Mutational analysis of an antibody Fv designed against a FAS1 domain protein

The target was a FAS1 domain-containing protein from an unclassified Phenylobacterium.

Target sequence: MVAQAQDAAPAAGPIAVQGDLVDTLKLSGRFNTFVGGIDATNLTGLLKTNKNLTVFAPTDSAFAAMPADKLAQLKSDKAAMQRFVLHHVVNAPIDSSKIKGAKGPIPSGAGDTILLDGSDEGGKLKVDGATIVQADLHTGSGLLHVVDRVLVAGEGDAEAPAAPAS

Starting Fv: VH: QVQLVESGGNVVQPGRSLRLSCTASGFTFSSYNMHWVRQAPDKGLEWVAIILPAGVLKFYADSVKGRFTISRDNSKDTLYLQMNSLRAEDTAVYYCAKELYPDQGTEGMDVWGQGTTVTVSS VL: DIQMTQSPSTLSASVGDRVTITCRASQSVKSWLAWYQQKPGKAPKLLIYKASSLQSGVPSRFSGSGSGTEFTLTISGLQPDDFATYYCQQVYDGFTFGQGTKVEIK

Folding the sequences together gives this model.
């Protein structure tokens, strides 16, 4: 398998903004699973039209922690896929400065909550336990943060209080 | 029977406000995207707004952004459209409409109300 | 903004005719297109969704086809009940309707 691995390796550099939020995700080539969910549920137009959205976008490698049968179940259920995608969306412009030093829940586009956690002394910014690996991508249609894991409600810091239901 | 009934249409002067309601029955209202669509006299259809099931995400046509607010009360199975700073070009029949499938993106609007008429004139 | 242009604007036909209405998008909408029928004084009725899927309760003489930027609605064997105005709507990037096509009795 000597030659094949060389051609398949993705670029490891930072994500560059290329137009609007959805364009940036698509053109980078590193968000194929997440973009697939957006396309399958026809959320593309909605995500392009609202300048106040913040999206926490998991890379394809971020899906590695998700068991393959869970991912397949998600892909086969459009209602679940929509809820999953909208859990990564916030209807407010949440840049990294609003996360630093803060800890607490905010409403997601799915109607549940995302736990923001900027309390790490090393400066890591977390959402639902996922680390923001590239913050503050200001696209033409909203704010994009790149995360290293998919966001799952209730997966916050084990030492912190659980996100409040209210 | 799946049913949508709009109310609140009236004759108002430019610059005034009006609130439309749409009462839903016969389906699980809280699981569906809901839309407002309008039609000016002798004109075609114009989409106005969508609200997603949780009521958090809302999207508007450019012609109404900043003036109209869509909202829902899932405990009352009711959709609302708050219309501020009304203009003559807002004169239309306003329909509420239900998305085809629950908890999904957009594919089309399968159930519409009868419409409520808004007239903006001095 | 994705503009939707229907043709023709008005069409005269007789019962039994095969009628074709065209809808063109200014940019690709993939297959995210719906067709509606509207009679005077009534709300629109969904006929076709996702370009070619027939809505429940709609007669099989209605069919839709196309993808990308070009779409058609075909009525095979026009019936008296089919004289109405027809609208396409893209639901891919926004929710833009076409301007409508009125089908009139000849």
């Amino acid at each position: 398998m000597v030659a094949q691995a060389q051609d398949a390796a993705p670029a490891a550099g930072p994500i560059a903004v290329q137009g609007d939020l959805v364009d940036t995700l698509k053109l980078s080539g590193r968000f194929n699973t997440f973009v697939g969910g957006i396309d399958a549920t026809n959320l593309t137009g909605l995500l392009k039209t609202n300048k106040n959205l913040t999206v926490f976008a998991p890379t394809d490698s971020a899906f590695a922690a998700m068991p393959a049968d869970k991912l397949a179940q998600l892909k086969s259920d459009k209602a679940a896929m929509q809820r999953f995608v909208l859990h990564h969306v916030v209807n407010a412009p949440i840049d990294s400065s609003k996360i630093k030093g803060a800890k607490g829940p905010i409403p997601s586009g799915a109607g549940d909550t995302i736990l923001l956690d900027g309390s790490d002394e090393g400066g890591k910014l977390k959402v639902d336990g996922a680390t923001i690996v590239q913050a503050d991508l200001h696209t033409g249609s909203g704010l994009l943060h790149v995360v290293d894991r998919v966001l799952v409600a209730g997966e916050g810091d084990a030492e912190a209080p659980a996100a409040p239901a209210s | 029977q799946v049913q949508l009934v709009e109310s609140g249409g009236n004759v108002v002067q430019p610059g005034r406000s009006l609130r439309l309601s749409c009462t839903a029955s016969g389906f699980t209202f809280s699981s569906y995207n809901m839309h407002w669509v309008r039609q000016a006299p002798d004109k075609g259809l114009e989409w106005v707004a969508i609200i997603l099931p949780a009521g958090v995400l809302k999207f508007y046509a450019d012609s109404v952004k900043g003036r109209f607010t869509i909202s829902r009360d899932n405990s009352k199975d009711t959709l609302y459209l708050q219309m501020n700073s009304l203009r003559a070009e807002d004169t239309a029949v306003y329909y509420c409409a239900k998305e085809l499938y629950p908890d999904q993106g957009t594919e089309g609007m399968d159930v519409w109300g009868q419409g409520t008429t808004v007239t903006v004139s001095s | 903004d994705i503009q939707m242009t229907q043709s023709p604007s008005t069409l005269s036909a007789s019962v039994g005719d095969r009628v074709t209405i065209t809808c063109r998008a200014s940019q690709s909408v993939k297959s995210w297109l719906a067709w509606y029928q509207q009679k005077p004084g009534k709300a629109p009725k969904l006929l076709i969704y996702k370009a070619s899927s027939l809505q429940s309760g709609v007669p099989s003489r209605f069919s839709g086809s196309g993808s990308g930027t070009e779409f058609t609605l075909t009525i095979s064997g026009l019936q008296p009940d089919d004289f109405a105005t027809y609208y396409c709507q893209q639901v891919y990037d926004g929710f833009t309707f076409g301007q409508g096509t009125k089908v009139e009795i000849k």

The site centred on a largely helical stretch from target D39 to K51, and took in target K26, K78, Q82, L86, V89, N91 and G109. All structures and binding outcomes described here came from computational prediction, and none was measured. Numbering is sequential along each chain, and binder residues are marked VH or VL. Each mutant was made from, and compared with, the current lead, initially the starting Fv.

1. Applied to the starting Fv, VH L52P was predicted to disfavor binding. This CDR-H2 leucine had rested against target L46 and L86, and the mutant could not be placed reliably on the target. Proline probably covered these hydrophobic residues less well and may have distorted the loop. Leucine was retained.

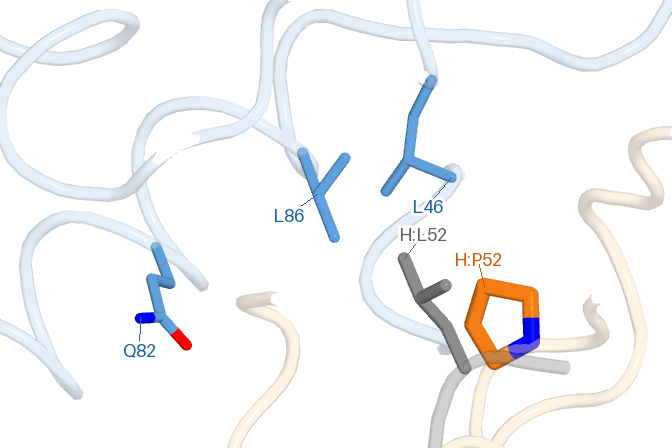
VH L52P near target L46, Q82 and L86, with the old side chain gray, the new one orange and target residues blue. Only one of the repeated predictions is pictured each time, with dashes for its possible hydrogen bonds; the text counts only contacts that most of the models share.

2. The predicted change in binding for VH Q104H was a decrease. In CDR-H3, the glutamine had lain against target K78 and made a backbone hydrogen bond to target Q82. No dependable binding mode emerged with the more rigid histidine, so the cause remained uncertain, and the mutation was dropped.

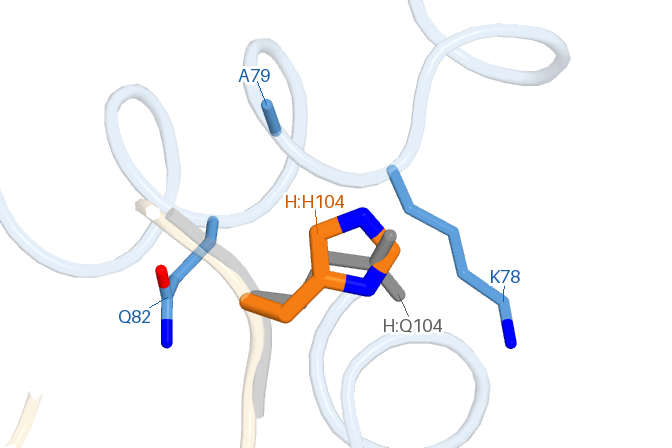
VH Q104H with target K78, A79 and Q82.

3. VL W32Y gave a better predicted binder and became the current lead. The CDR-L1 tryptophan had only packed against target N42, whereas tyrosine also hydrogen-bonded to it. A ring bearing a hydroxyl plausibly suited this polar surface, although hydrogen bonds from VH K65 to target T49 and from VL V91 to target N42 were lost.

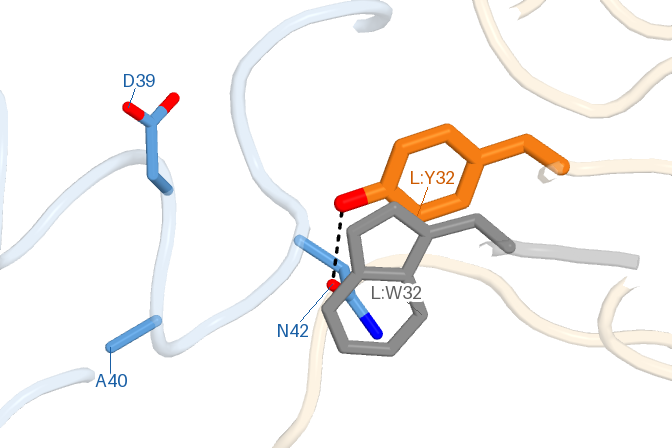
VL W32Y with target D39, A40 and N42.

4. Under VH A54G + K58R, the interface was predicted to weaken. In CDR-H2, the alanine had grazed target G109, A110 and G111, while glycine brushed only the last. The lysine had made marginal contact with target N50 and N91, while arginine formed a backbone hydrogen bond to the former. Added loop flexibility may have outweighed that bond, but the mutations were not tested separately. Neither was kept.

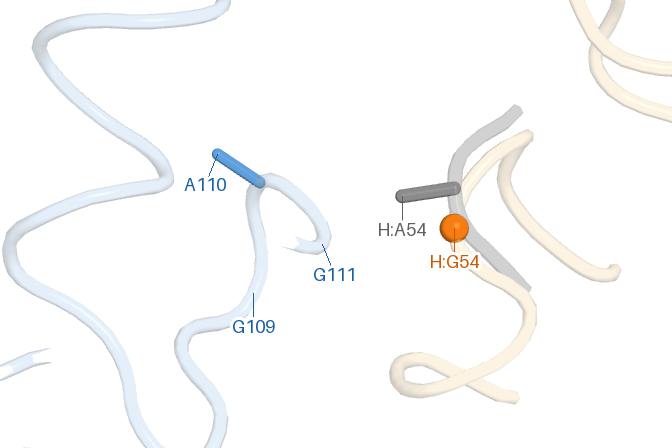
VH A54G with target G109, A110 and G111.

5. In predicted binding, VH N33M made the Fv superior to the current lead. The CDR-H1 asparagine had lacked any persistent contact, whereas methionine reached target L46, probably extending the hydrophobic interface. The backbone hydrogen bond to target Q82 also passed from VH Q104 to VH P102. The mutation was carried forward.

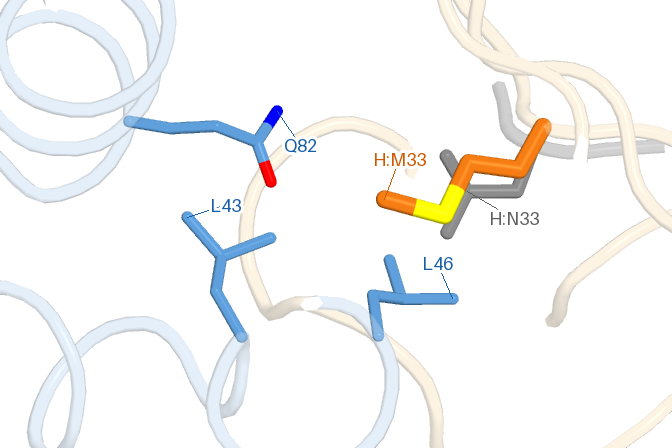
VH N33M with target L43, L46 and Q82.

6. Introduced into the current lead, VH G105Q was predicted to disfavor binding strongly. The CDR-H3 glycine had shared a main-chain hydrogen bond with target T41, and the mutant yielded no trustworthy complex. So close an approach may have left little room for a side chain. Glycine stayed.

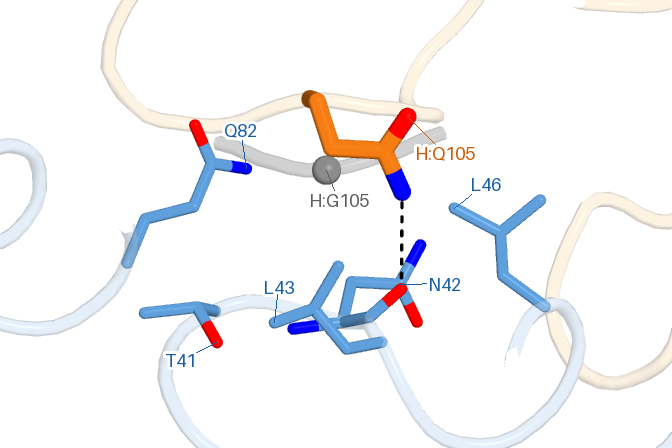
VH G105Q with target T41, N42, L43, L46 and Q82.

7. For VH L57T, the computed change in binding was a large decrease. This CDR-H2 leucine had nestled against target V89, N91 and G109, and with threonine the position of the Fv became uncertain. The shorter, more polar side chain probably failed to fill that patch, and it was rejected.

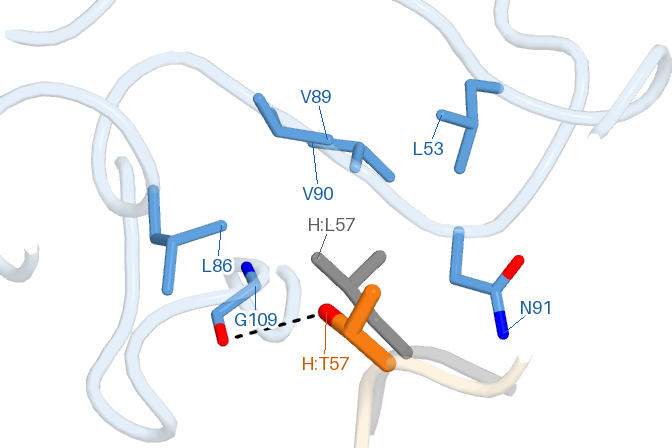
VH L57T with target L86, V89, N91 and G109.

8. VH I50M produced a worse predicted binder and was set aside. Both isoleucine and methionine at this CDR-H2 position touched target L46, so the contacts did not explain the difference.

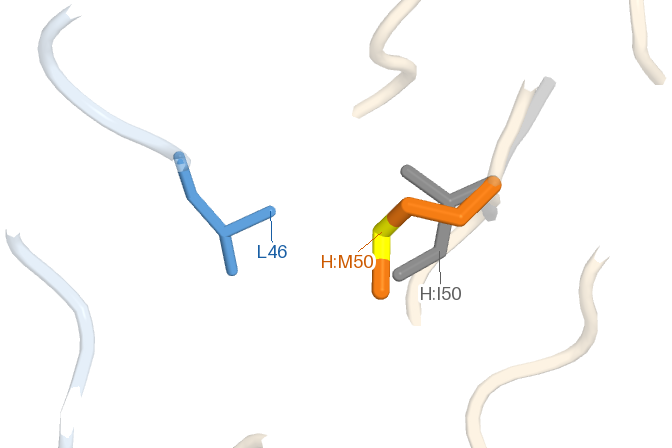
VH I50M with target L46.

9. With VH F59A + VL K30E, the modelled interface became far stronger, and both mutations were adopted. The CDR-L1 lysine had sat near the like-charged target K26, with which glutamate formed a salt bridge. The CDR-H2 phenylalanine had contacted target L46 and N50, while alanine met target T49 and N50. New packing joined VH W47 to target T49, VH L57 to target L46, and VL Y92 to target K48. Meanwhile VL F95 left target L46, and backbone hydrogen bonds to target G45 and Q82 disappeared. Charge complementarity and reduced bulk may both have helped, but their effects could not be separated.

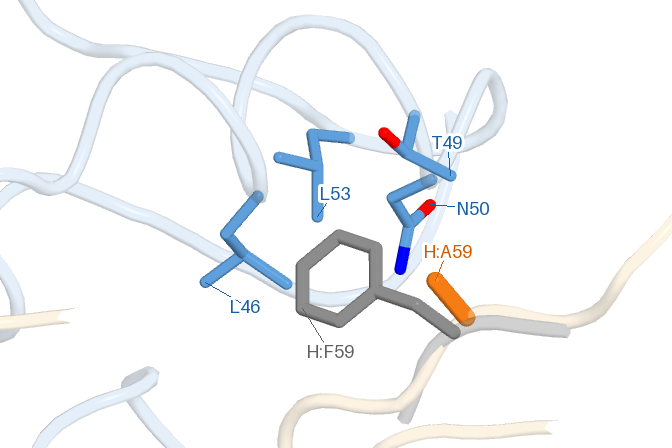
VH F59A with target L46, T49, N50 and L53.

10. In expected binding, VL Y92K left the Fv far inferior to the current lead. The CDR-L3 tyrosine had leaned on target T44 and K48 and hydrogen-bonded to the latter. Lysine still touched target K48 but brought a positive charge beside it, and the salt bridge between VL E30 and target K26 was lost. Repulsion probably compounded the loss of the ring. Tyrosine was kept.

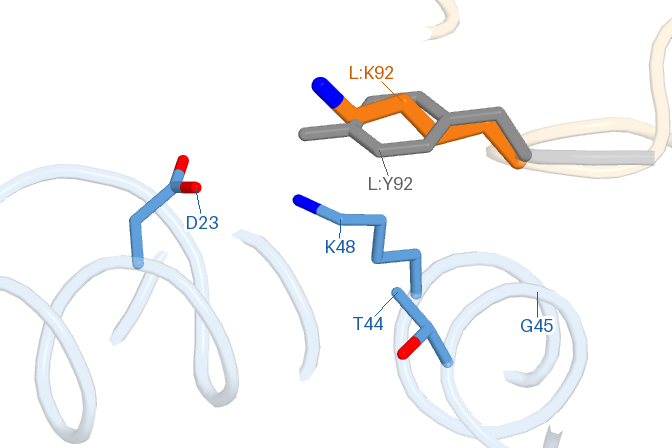
VL Y92K with target D23, T44, G45 and K48.

11. Applied to the current lead, VH T106S was predicted to favor binding and was carried forward. The CDR-H3 threonine had bonded to target N42 only from backbone to backbone, whereas serine engaged it through both backbone and side chain. Removing the methyl group may have freed the hydroxyl to orient toward the asparagine.

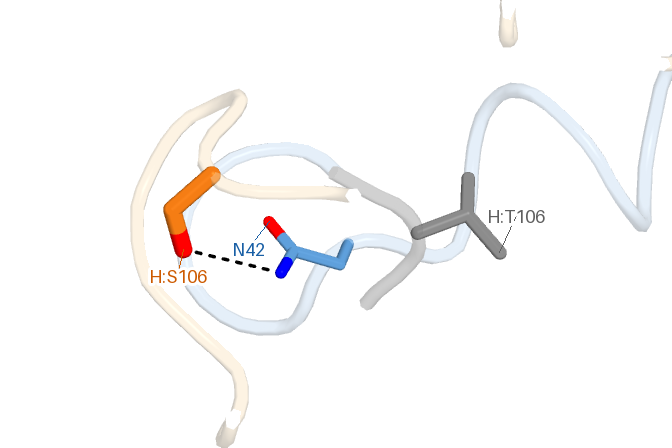
VH T106S with target N42, the old binder laid onto the new pose.

12. The computed effect of VH G105L + VL Y32S was a decrease in binding. In CDR-H3, leucine preserved the backbone hydrogen bond that glycine by then made to target N42, added one to target T41, and packed against target N42 and G45. In CDR-L1, serine gave up the tyrosine's hydrogen bonds, now to target D39 and T44, and found no stable partner. This mutant alone could not apportion the loss, and both mutations were discarded.

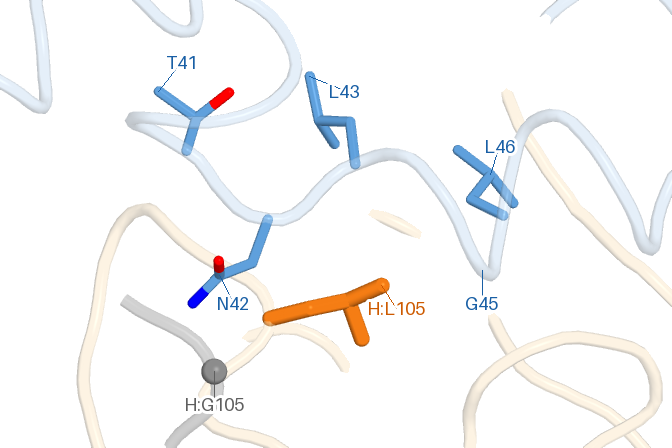
VH G105L with target T41, N42 and G45, the old binder laid onto the new pose.

13. VH G105N + E107K made a poorer predicted binder and was not retained. In CDR-H3, asparagine merely skimmed target D39, A40 and N42, without the glycine's backbone bond, while lysine lay against target N42 as glutamate had. VL Y32 also lost its hydrogen bond to target T44. Either the added bulk or the charge reversal could have been responsible.

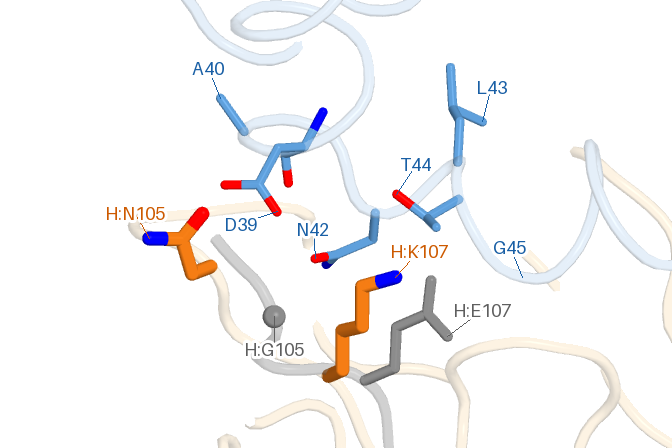
VH G105N + E107K with target D39, A40, N42 and T44.

14. Under VH L57H, the interface was expected to become far weaker, so leucine remained. Histidine preserved the CDR-H2 contacts with target L46, V89 and G109 but lost target N91, and CDR-H3 contacts were rearranged. As with threonine, a more polar residue seemed ill suited to this largely hydrophobic patch.

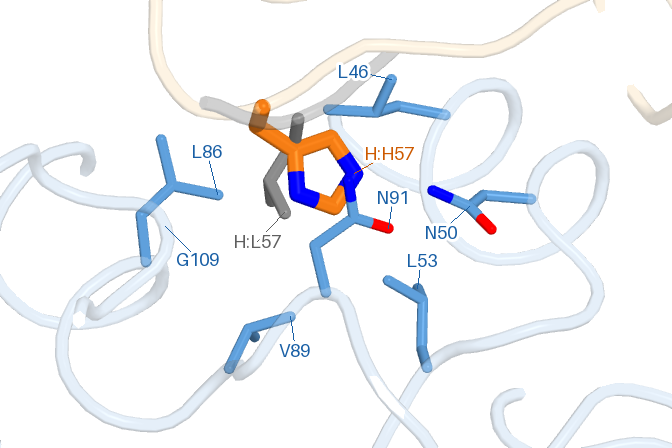
VH L57H with target L46, V89, N91 and G109.

15. In predicted binding, VL Y32T was roughly on par with the current lead, which was kept. Threonine lost the CDR-L1 contacts with target D39 and T44, perhaps offset by new ones from VH D103 and Q104, although those had also appeared with VH L57H. The tyrosine thus seemed dispensable, suggesting, without proving, that VH G105L had contributed to the decline in mutant 12.

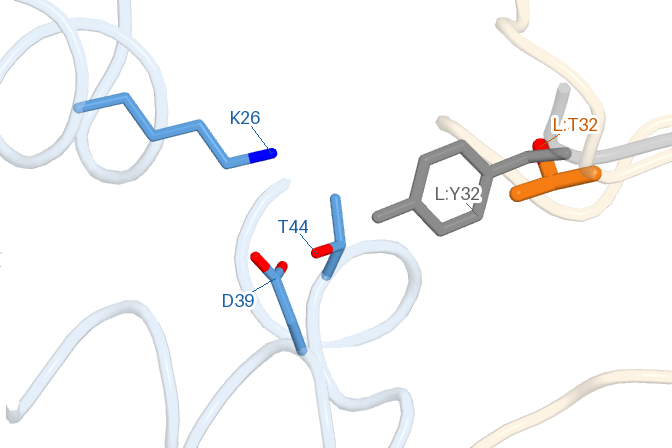
VL Y32T with target K26, D39 and T44.

16. Placed in the current lead, VL Y92L was predicted to disfavor binding and was dropped. Leucine in CDR-L3 still touched target K48 but could not hydrogen-bond to it through its side chain, and no longer reached target T44. The penalty was milder than with lysine, consistent with losing the tyrosine's contacts without adding repulsion.

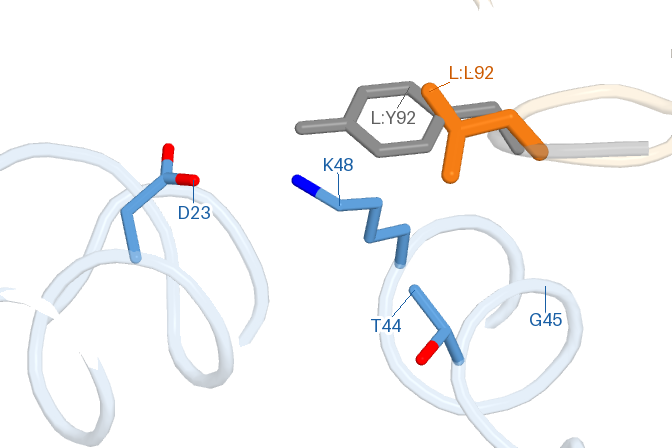
VL Y92L with target D23, T44, G45 and K48.

The best design carried VH N33M + F59A + T106S and VL K30E + W32Y. Its interface was modelled with confidence, and it was predicted to bind far better than the starting Fv.

Final Fv: VH: QVQLVESGGNVVQPGRSLRLSCTASGFTFSSYMMHWVRQAPDKGLEWVAIILPAGVLKAYADSVKGRFTISRDNSKDTLYLQMNSLRAEDTAVYYCAKELYPDQGSEGMDVWGQGTTVTVSS VL: DIQMTQSPSTLSASVGDRVTITCRASQSVESYLAWYQQKPGKAPKLLIYKASSLQSGVPSRFSGSGSGTEFTLTISGLQPDDFATYYCQQVYDGFTFGQGTKVEIK

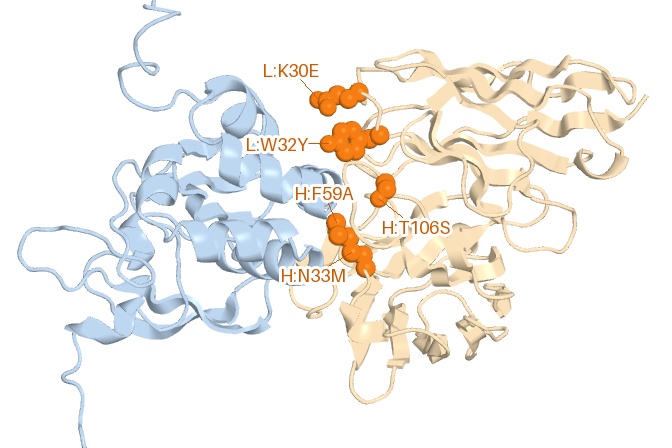
The final complex, with the target pale blue, the binder pale orange and side chains that differ from the start as orange spheres.

Taken together, the predictions favored aliphatic residues in CDR-H2, with VH L52 and especially VH L57 covering target L46, L86 and V89. Isoleucine was preferred to methionine at VH 50, and methionine to asparagine at VH 33, which finally lay against target N42. Around that asparagine, they favored small CDR-H3 residues able to hydrogen-bond at close range, namely VH G105 and S106. Facing the target's lysines, they favored VL Y92 at target K48 and VL E30 at target K26, the glutamate tested only alongside a small residue at VH 59. At VL 32, tyrosine surpassed tryptophan, and threonine served about as well as tyrosine. The predictions argued against polar residues at VH 57, proline at VH 52, histidine at VH 104, added bulk at VH 105 and positive charge beside target K48.